The target was inverted formin-2 from Spirurina, possibly just one domain of it.

Target sequence: MEEIDDQLVTEILRCPEKLFPRFLFGADTLKTVELLNRLISLSNGYDTVIDCLSCWQDIIGANYCLEPVAAELHQSENTELLCECLRLINHLLLYSPNAVSKIRVQHELKGISDNCQ

Starting minibinder: DDDEEREAIEYFIIVAIIILKFNPNSSSKTIERKFTAVYRVLKEQISDETVVKAFLKFLDVFDDFFFLRRRERA

Computed backbone of the complex, before any changes:
């Protein structure tokens, strides 16, 4: 899965569960975050990305849906993965459909920051 | 430029500094790698003229936050 095309993006929009094995086994994290970044800019992609992050959160037992992304930002030695993770956070702020969603993302990030001190 | 977009970029800068977990024991290589990632994301979102200003702002916030040079962080 080196390249992400429109067919794959469309399939994940319809069935986010296809990402479940990647979250469960921690496989292809860079490509998974790249996919989320491509999904989030699409008309109906924001809610799908939130659903995917919530699934990821549930699998690892995290308190916040962005904790798996924050873990990569803390640990990764791969600049590309760091970029994709930061890009995802920025997109969650930019493509929020309303103030409530934006405030929720900000609350997630603050909670993660407080736990990491 | 949209005021809403400008505010999102400023918030992103603060969040990036917090979530990347810069600490006093981070190697120069680790810091450089994380700075590179911040710069690349900013460059993709805004014009070249604006990205330099935004990155300089990121470096200013980083100095204030990471090294506690102001002695007290509110």
């Amino acid at each position: 899965m080196e390249e992400i095309d429109d067919q794959l993006v469309t399939e994940i929009l319809r069935c986010p569960e296809k990402l479940f094995p990647r979250f469960l086994f921690g496989a292809d994290t860079l490509k998974t975050v790249e996919l989320l970044n491509r999904l989030i800019s699409l008309s109906n992609g924001y809610d799908t990305v939130i659903d995917c992050l919530s699934c990821w959160q549930d699998i690892i037992g995290a308190n916040y849906c962005l904790e798996p992304v924050a873990a990569e930002l803390h640990q990764s030695e791969n600049t590309e993965l760091l970029c994709e993770c930061l890009r995802l956070i920025n997109h969650l702020l930019l493509y929020s459909p309303n103030a409530v969603s934006k405030i929720r993302v900000q609350h997630e990030l603050k909670g993660i920051s407080d736990n990491c001190q | 430029d949209d005021d809403e977009e400008r505010e999102a970029i400023e918030y992103f800068i603060i969040v990036a500094i917090i979530i990347l977990k810069f600490n006093p024991n981070s190697s120069s290589k680790t810091i450089e790698r994380k700075f590179t990632a911040v710069y690349r994301v900013l460059k993709e979102q805004i014009s070249d003229e604006t990205v330099v200003k935004a990155f300089l702002k990121f470096l200013d916030v980083f100095d204030d936050f990471f090294f506690l040079r102001r002695r007290e962080r509110a």

All structures and binding effects here were predicted by a model, and none is an experimental finding.

Step 1 was Arg40His + Glu44Phe + Phe65Met, predicted to bind far worse than the starting design, which remained the parent. On the binder's second helix, Arg40 and Glu44 had formed salt bridges with the target's Glu80 and Arg87, while Phe65, on the third helix, had no lasting contact. The variant could not be placed reliably on the target. Losing the charge pairs was a plausible cause, but the mutations were not tested separately.

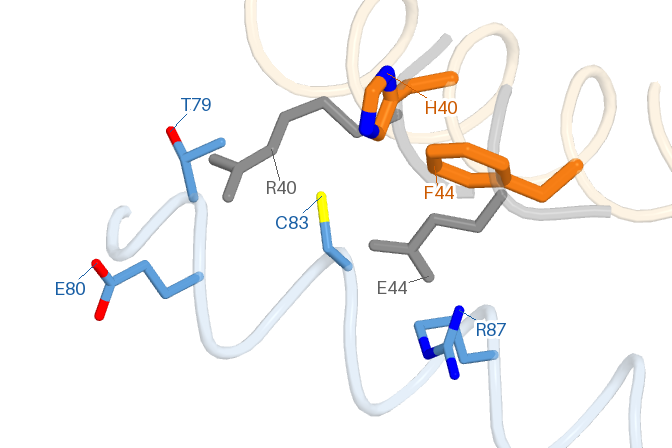
Arg40His and Glu44Phe near the target's Glu80 and Arg87, with old side chains in gray, new ones in orange and target residues in blue. These views use one predicted model apiece and draw its polar contacts as dashes; a bond that most other predictions lack is treated as absent in the text.

In step 2, Leu20Asn + Ala37Thr + Glu44His, predicted recognition of the target was much poorer than in the parent. Leu20, on the binder's first helix, had rested against the target's Leu73 and Leu86, and Ala37 against its Leu82 and Cys83. The variant put polar groups at both greasy spots and also gave up the charge opposite the target's Arg87. Any of these could have explained why no convincing complex emerged.

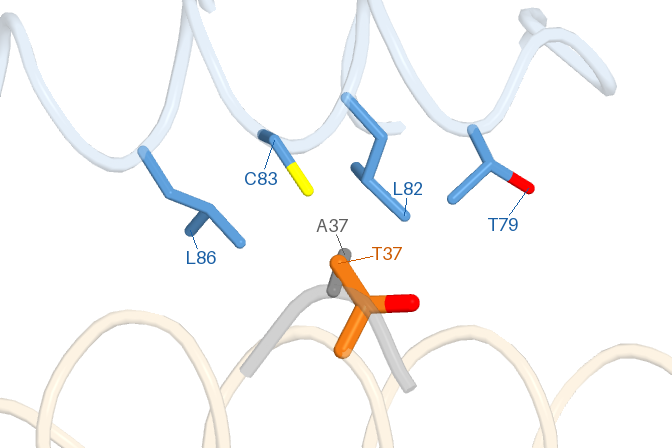
Ala37Thr beside the target's Thr79, Leu82, Cys83 and Leu86.

With Tyr11Asn in step 3, the binder was expected to be a tighter partner, and this became the parent. Tyr11, on the first helix, had lain against the target's Leu93 and Gln106, which the smaller Asn only grazed. The gains came elsewhere: binder Val15 reached target Leu93, binder Ile19 reached target Leu109, and binder Lys21 hydrogen-bonded to the backbone of target Ser113. Removing the ring may have let the helix settle more closely.

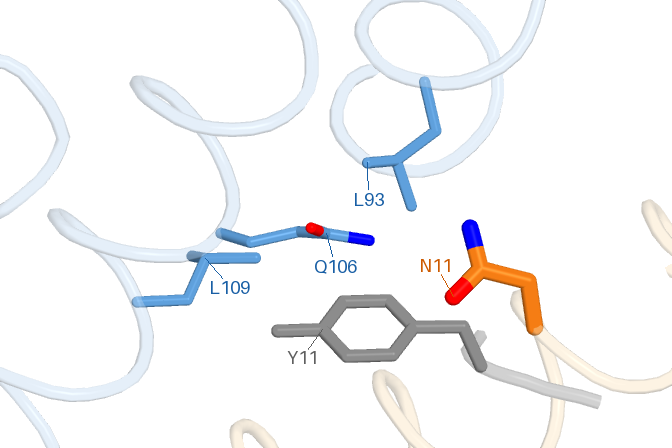
Tyr11Asn with the target's Leu93, Gln106 and Leu109.

Computed affinity after step 4, Ile18Val, turned out about the same, so the parent was kept. Ile18 had only brushed the target's Leu109 and Ser113, and Val still brushed Ser113. Trimming such a light contact apparently cost little.

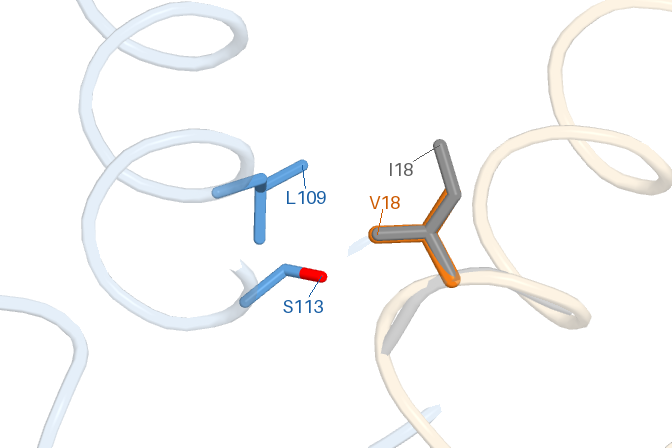
Ile18Val next to the target's Leu109 and Ser113.

Step 5 tried Lys34Gln + Ala37Phe + Arg40Lys, and predicted binding went down sharply, with no trustworthy pose. Lys34 had hydrogen-bonded to the backbone of the target's His74, and Arg40 had paired with its Glu80. Lys kept the charge at position 40, but Gln was shorter and neutral, and Phe needed far more room than Ala against the target's Leu82 and Cys83. Crowding was a reasonable suspect, though not an isolated one.

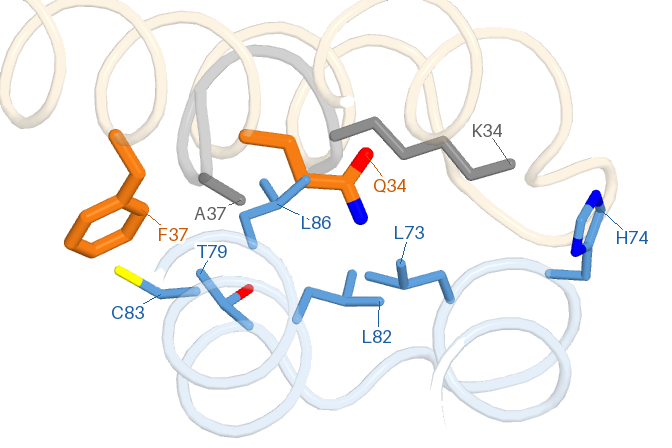
Ala37Phe and Lys34Gln with target residues including His74, Leu82 and Cys83.

Step 6, Phe22Leu, was predicted to bind worse than the parent and was dropped. Neither side chain at this first-helix position touched the target consistently, so the contacts did not explain the loss.

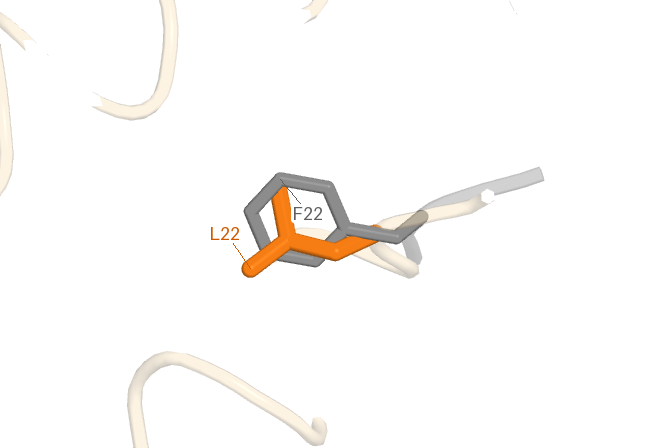
Phe22Leu, with no target residue near enough to be drawn.

In the Leu20Gln variant of step 7, modelled recognition was far poorer, and the binder found no dependable placement. An amide facing the target's Leu73 and Leu86 would shed water without finding hydrogen-bond partners on those side chains, which probably made it a poor substitute for Leu.

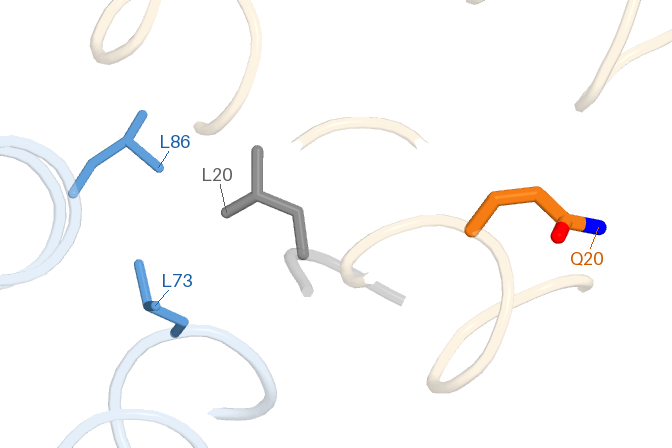
Leu20Gln laid onto the parent's pose, beside the target's Leu73 and Leu86.

Arg33Val, in step 8, gave what the model judged a looser partner, and was not kept. On the second helix, Arg33 had lain against the target's Glu77 and Leu82, whereas Val touched Glu77 and Thr79. The first helix's contacts changed too. Binder Glu7, Val15 and Phe22 picked up target Lys102, Ile89 and His74, respectively, but binder Val15, Ile19 and Leu20 lost target Leu93, Ala70 and Leu73. Val is short and a weak helix former, so it may have disturbed how the binder sat.

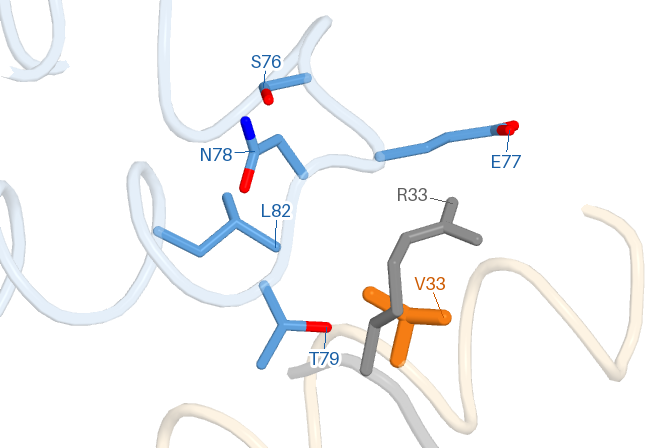
Arg33Val with target residues including Glu77, Thr79 and Leu82.

Predicted affinity following step 9, Asn11Tyr + Thr36Ala + Val38Ile, came out much lower, without a credible complex. The variant restored the ring at position 11, removed the Thr that had met the target's Thr79, and enlarged a second-helix residue that had grazed its Leu86. The starting design had docked with Tyr11, so that reversal alone seemed unlikely to explain the whole loss.

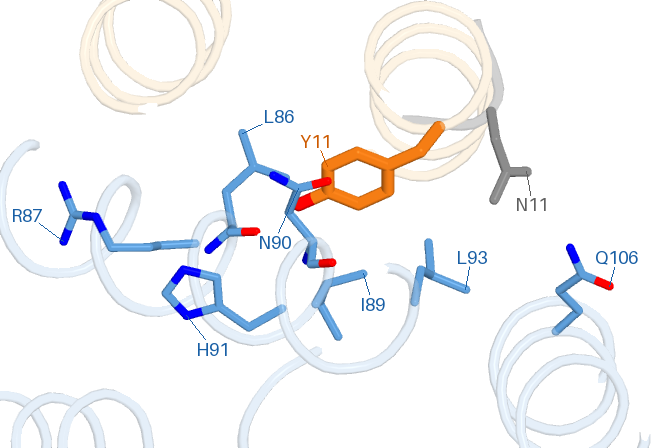
Asn11Tyr laid onto the parent's pose, with target residues including Asn90, Leu93 and Gln106.

Step 10 was Leu20Ile, and computed binding fell steeply. Unlike Leu, Ile held no stable contact with the target's Leu73 or Leu86. Binder Lys21 also lost its hold on target His74 and Ser113, and binder Val15 traded target Leu93 for Ile89, although binder Glu7 gained a salt bridge to target Lys102. Since Ile is about as greasy as Leu, position 20 appeared to depend on shape as well as hydrophobicity.

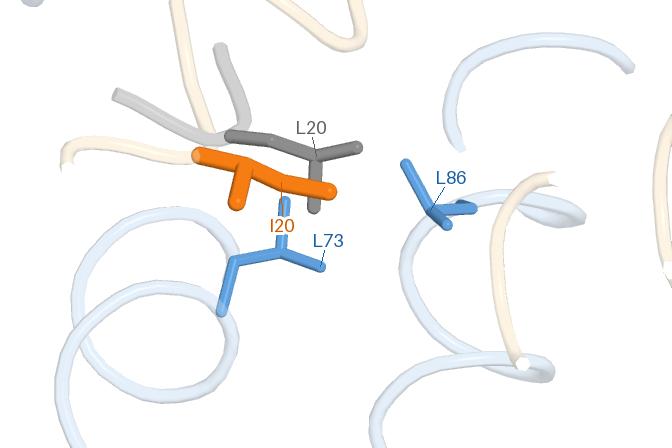
Leu20Ile with the target's Leu73 and Leu86.

Versus the parent, Phe12Pro in step 11 was predicted to bind far worse, and its pose was uncertain. Phe12 had covered the target's Leu86 and Asn90. Pro removed that ring and, having no backbone NH, probably disrupted the first helix too.

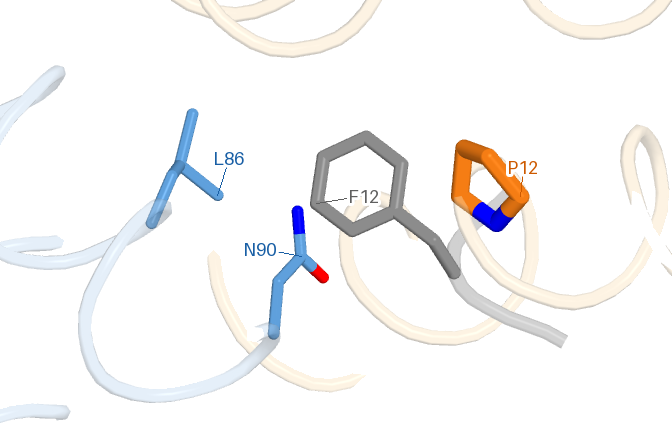
Phe12Pro near the target's Leu86 and Asn90.

In step 12, Val38Leu, predicted recognition was much poorer. Val38 had only just reached the target's Leu86, so a longer side chain might have filled the gap, but no reliable complex was obtained. The extra bulk may not have fitted among this parent's neighboring side chains.

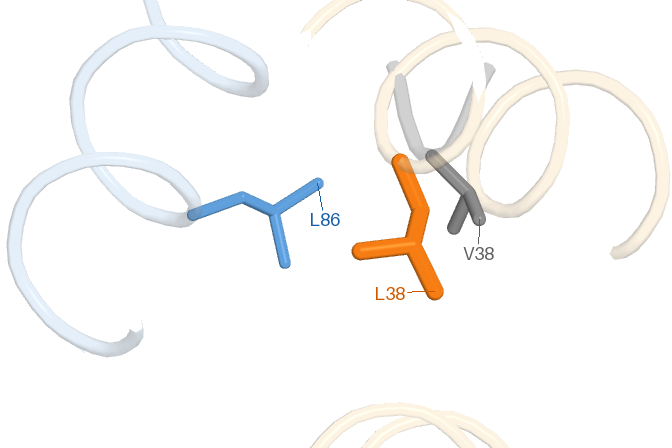
Val38Leu opposite the target's Leu86.

With Val38Phe in step 13, the binder was expected to be a far looser partner, again lacking a well-defined pose. A rigid ring near the target's Leu86 needed still more space, consistent with little spare room in this parent.

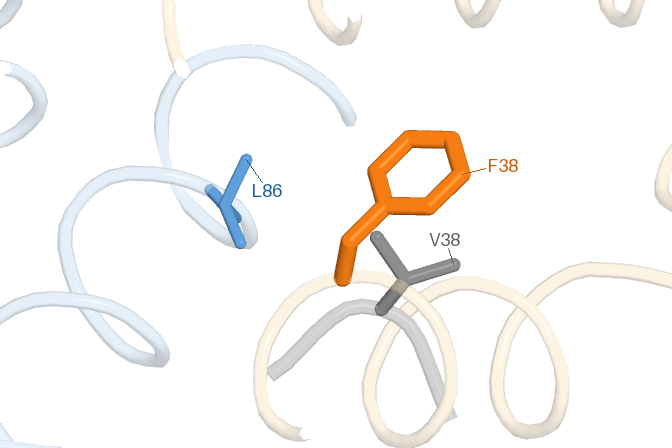
Val38Phe opposite the target's Leu86.

Modelled affinity after step 14, Lys21His + Thr36Ala + Val41Phe, was far lower, and the complex could not be resolved with confidence. Lys21 had touched the target's His74 and hydrogen-bonded to the backbone of its Ser113 and Cys116, a reach His would struggle to match. Ala shortened the side chain facing target Thr79, and Phe added bulk where Val41 had fitted against target Leu86 and Arg87. Their separate costs were unknown.

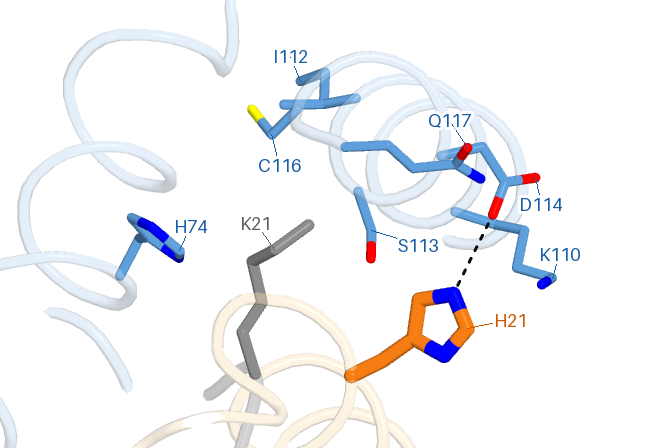
Lys21His with target residues including His74, Ser113 and Cys116.

Step 15 combined Ile14Phe + Phe22Leu + Val38Leu, and predicted binding went up, making this the parent. The binder shifted on the target. On the first helix, where Ile14 had made no regular contact, Phe lay across the target's Gln106, Leu109 and Lys110. Leu22 now nestled among target Leu73, Ile112, Ser113 and Cys116, with a backbone hydrogen bond to His74, and Leu38 pressed against target Leu86. Binder Glu7 and Asn11 engaged target Lys102, and Asn11 also met target Leu93, while binder Phe12, Val15 and Ile19 lost target Asn90, Leu93 and Ala70.

Both Leu mutations had been predicted to hurt on their own, so their value evidently depended on context. Phe14 may have favored a pose that accommodated them, but it was never tested alone.

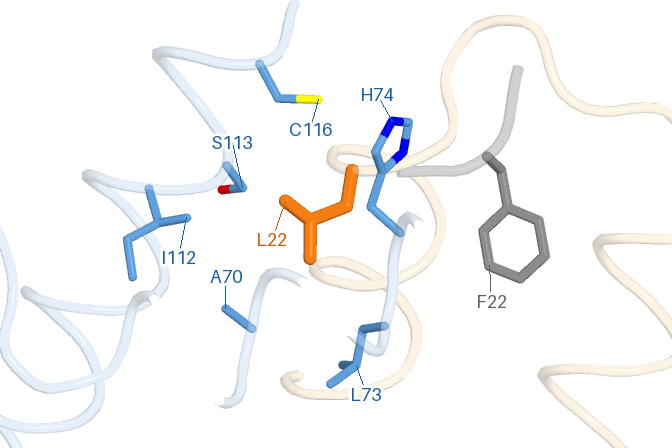
Phe22Leu, with the old binder laid onto the new pose, among target residues including Leu73, Ile112 and Ser113.

Step 16, Val15Ile + Ile19Leu + Arg33Leu, was predicted to bind better than that parent and was kept. Val15 had only skimmed the target's Leu86, Ile89 and Leu93, whereas the larger Ile sat firmly against Ile89, Asn90 and Leu93. Leu19 turned a glancing contact with target Leu73 into a solid one. Leu33 gave up Arg's salt bridge to target Glu77 and hydrogen bond to the Ser76 backbone, but still leaned on Glu77, which gained a hydrogen bond from binder Thr30. Binder Lys21 and Arg40 picked up target Gln117 and Cys83, while binder Leu22 lost target Cys116. Closer hydrophobic packing may have outweighed the losses, though no single mutation could be credited.

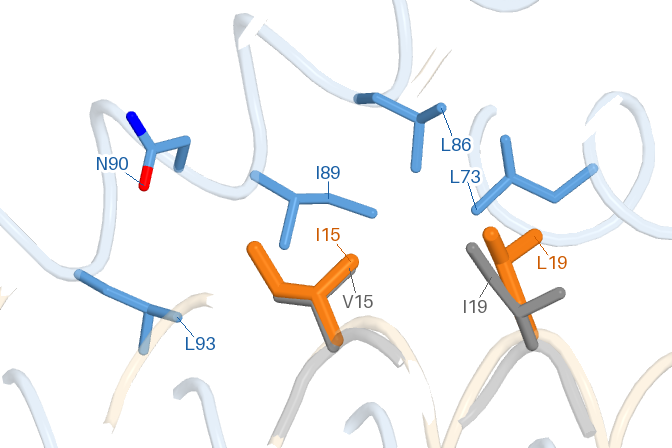
Val15Ile and Ile19Leu with the target's Leu73, Leu86, Ile89, Asn90 and Leu93.

That design was the best overall, with a confidently modelled interface and far better predicted binding than the start. It carried Tyr11Asn + Ile14Phe + Val15Ile + Ile19Leu + Phe22Leu + Arg33Leu + Val38Leu.

Final sequence: DDDEEREAIENFIFIAIILLKLNPNSSSKTIELKFTALYRVLKEQISDETVVKAFLKFLDVFDDFFFLRRRERA

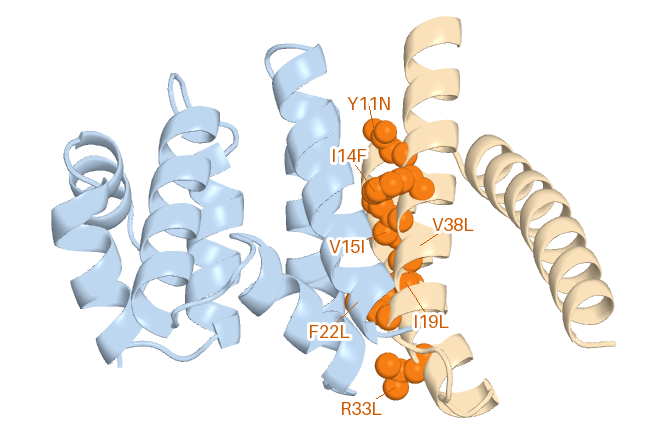
The final complex, with the target in pale blue, the binder in pale orange and side chains that differ from the start as orange spheres.

Overall, the predictions favored two helices presenting well-fitted hydrophobic side chains. On the binder's first helix, that meant Phe14 and Ile18 over target Leu109, Ile15 against target Ile89 and Leu93, and Leu19 and Leu22 around target Leu73. On the second, it meant a small Ala37 at target Leu82, with Leu38 and Val41 at target Leu86. Polar residues completed the interface: binder Glu7 and a compact Asn11 at target Lys102, binder Lys21 at target Asp114, binder Glu44 at target Arg87, and binder Lys34 reaching the target's backbone around His74.

The predictions argued against Pro at binder position 12, Val at 33, Phe at 38 and the tested replacements for Leu20, although Phe12 and Leu20 were no longer steady contacts in the final pose. Rings at 37 or 41 and loss of the charge at 44 were suspect only as parts of combinations. Leu at 22 or 38 was disfavored alone, and favored only when both came together with Phe14.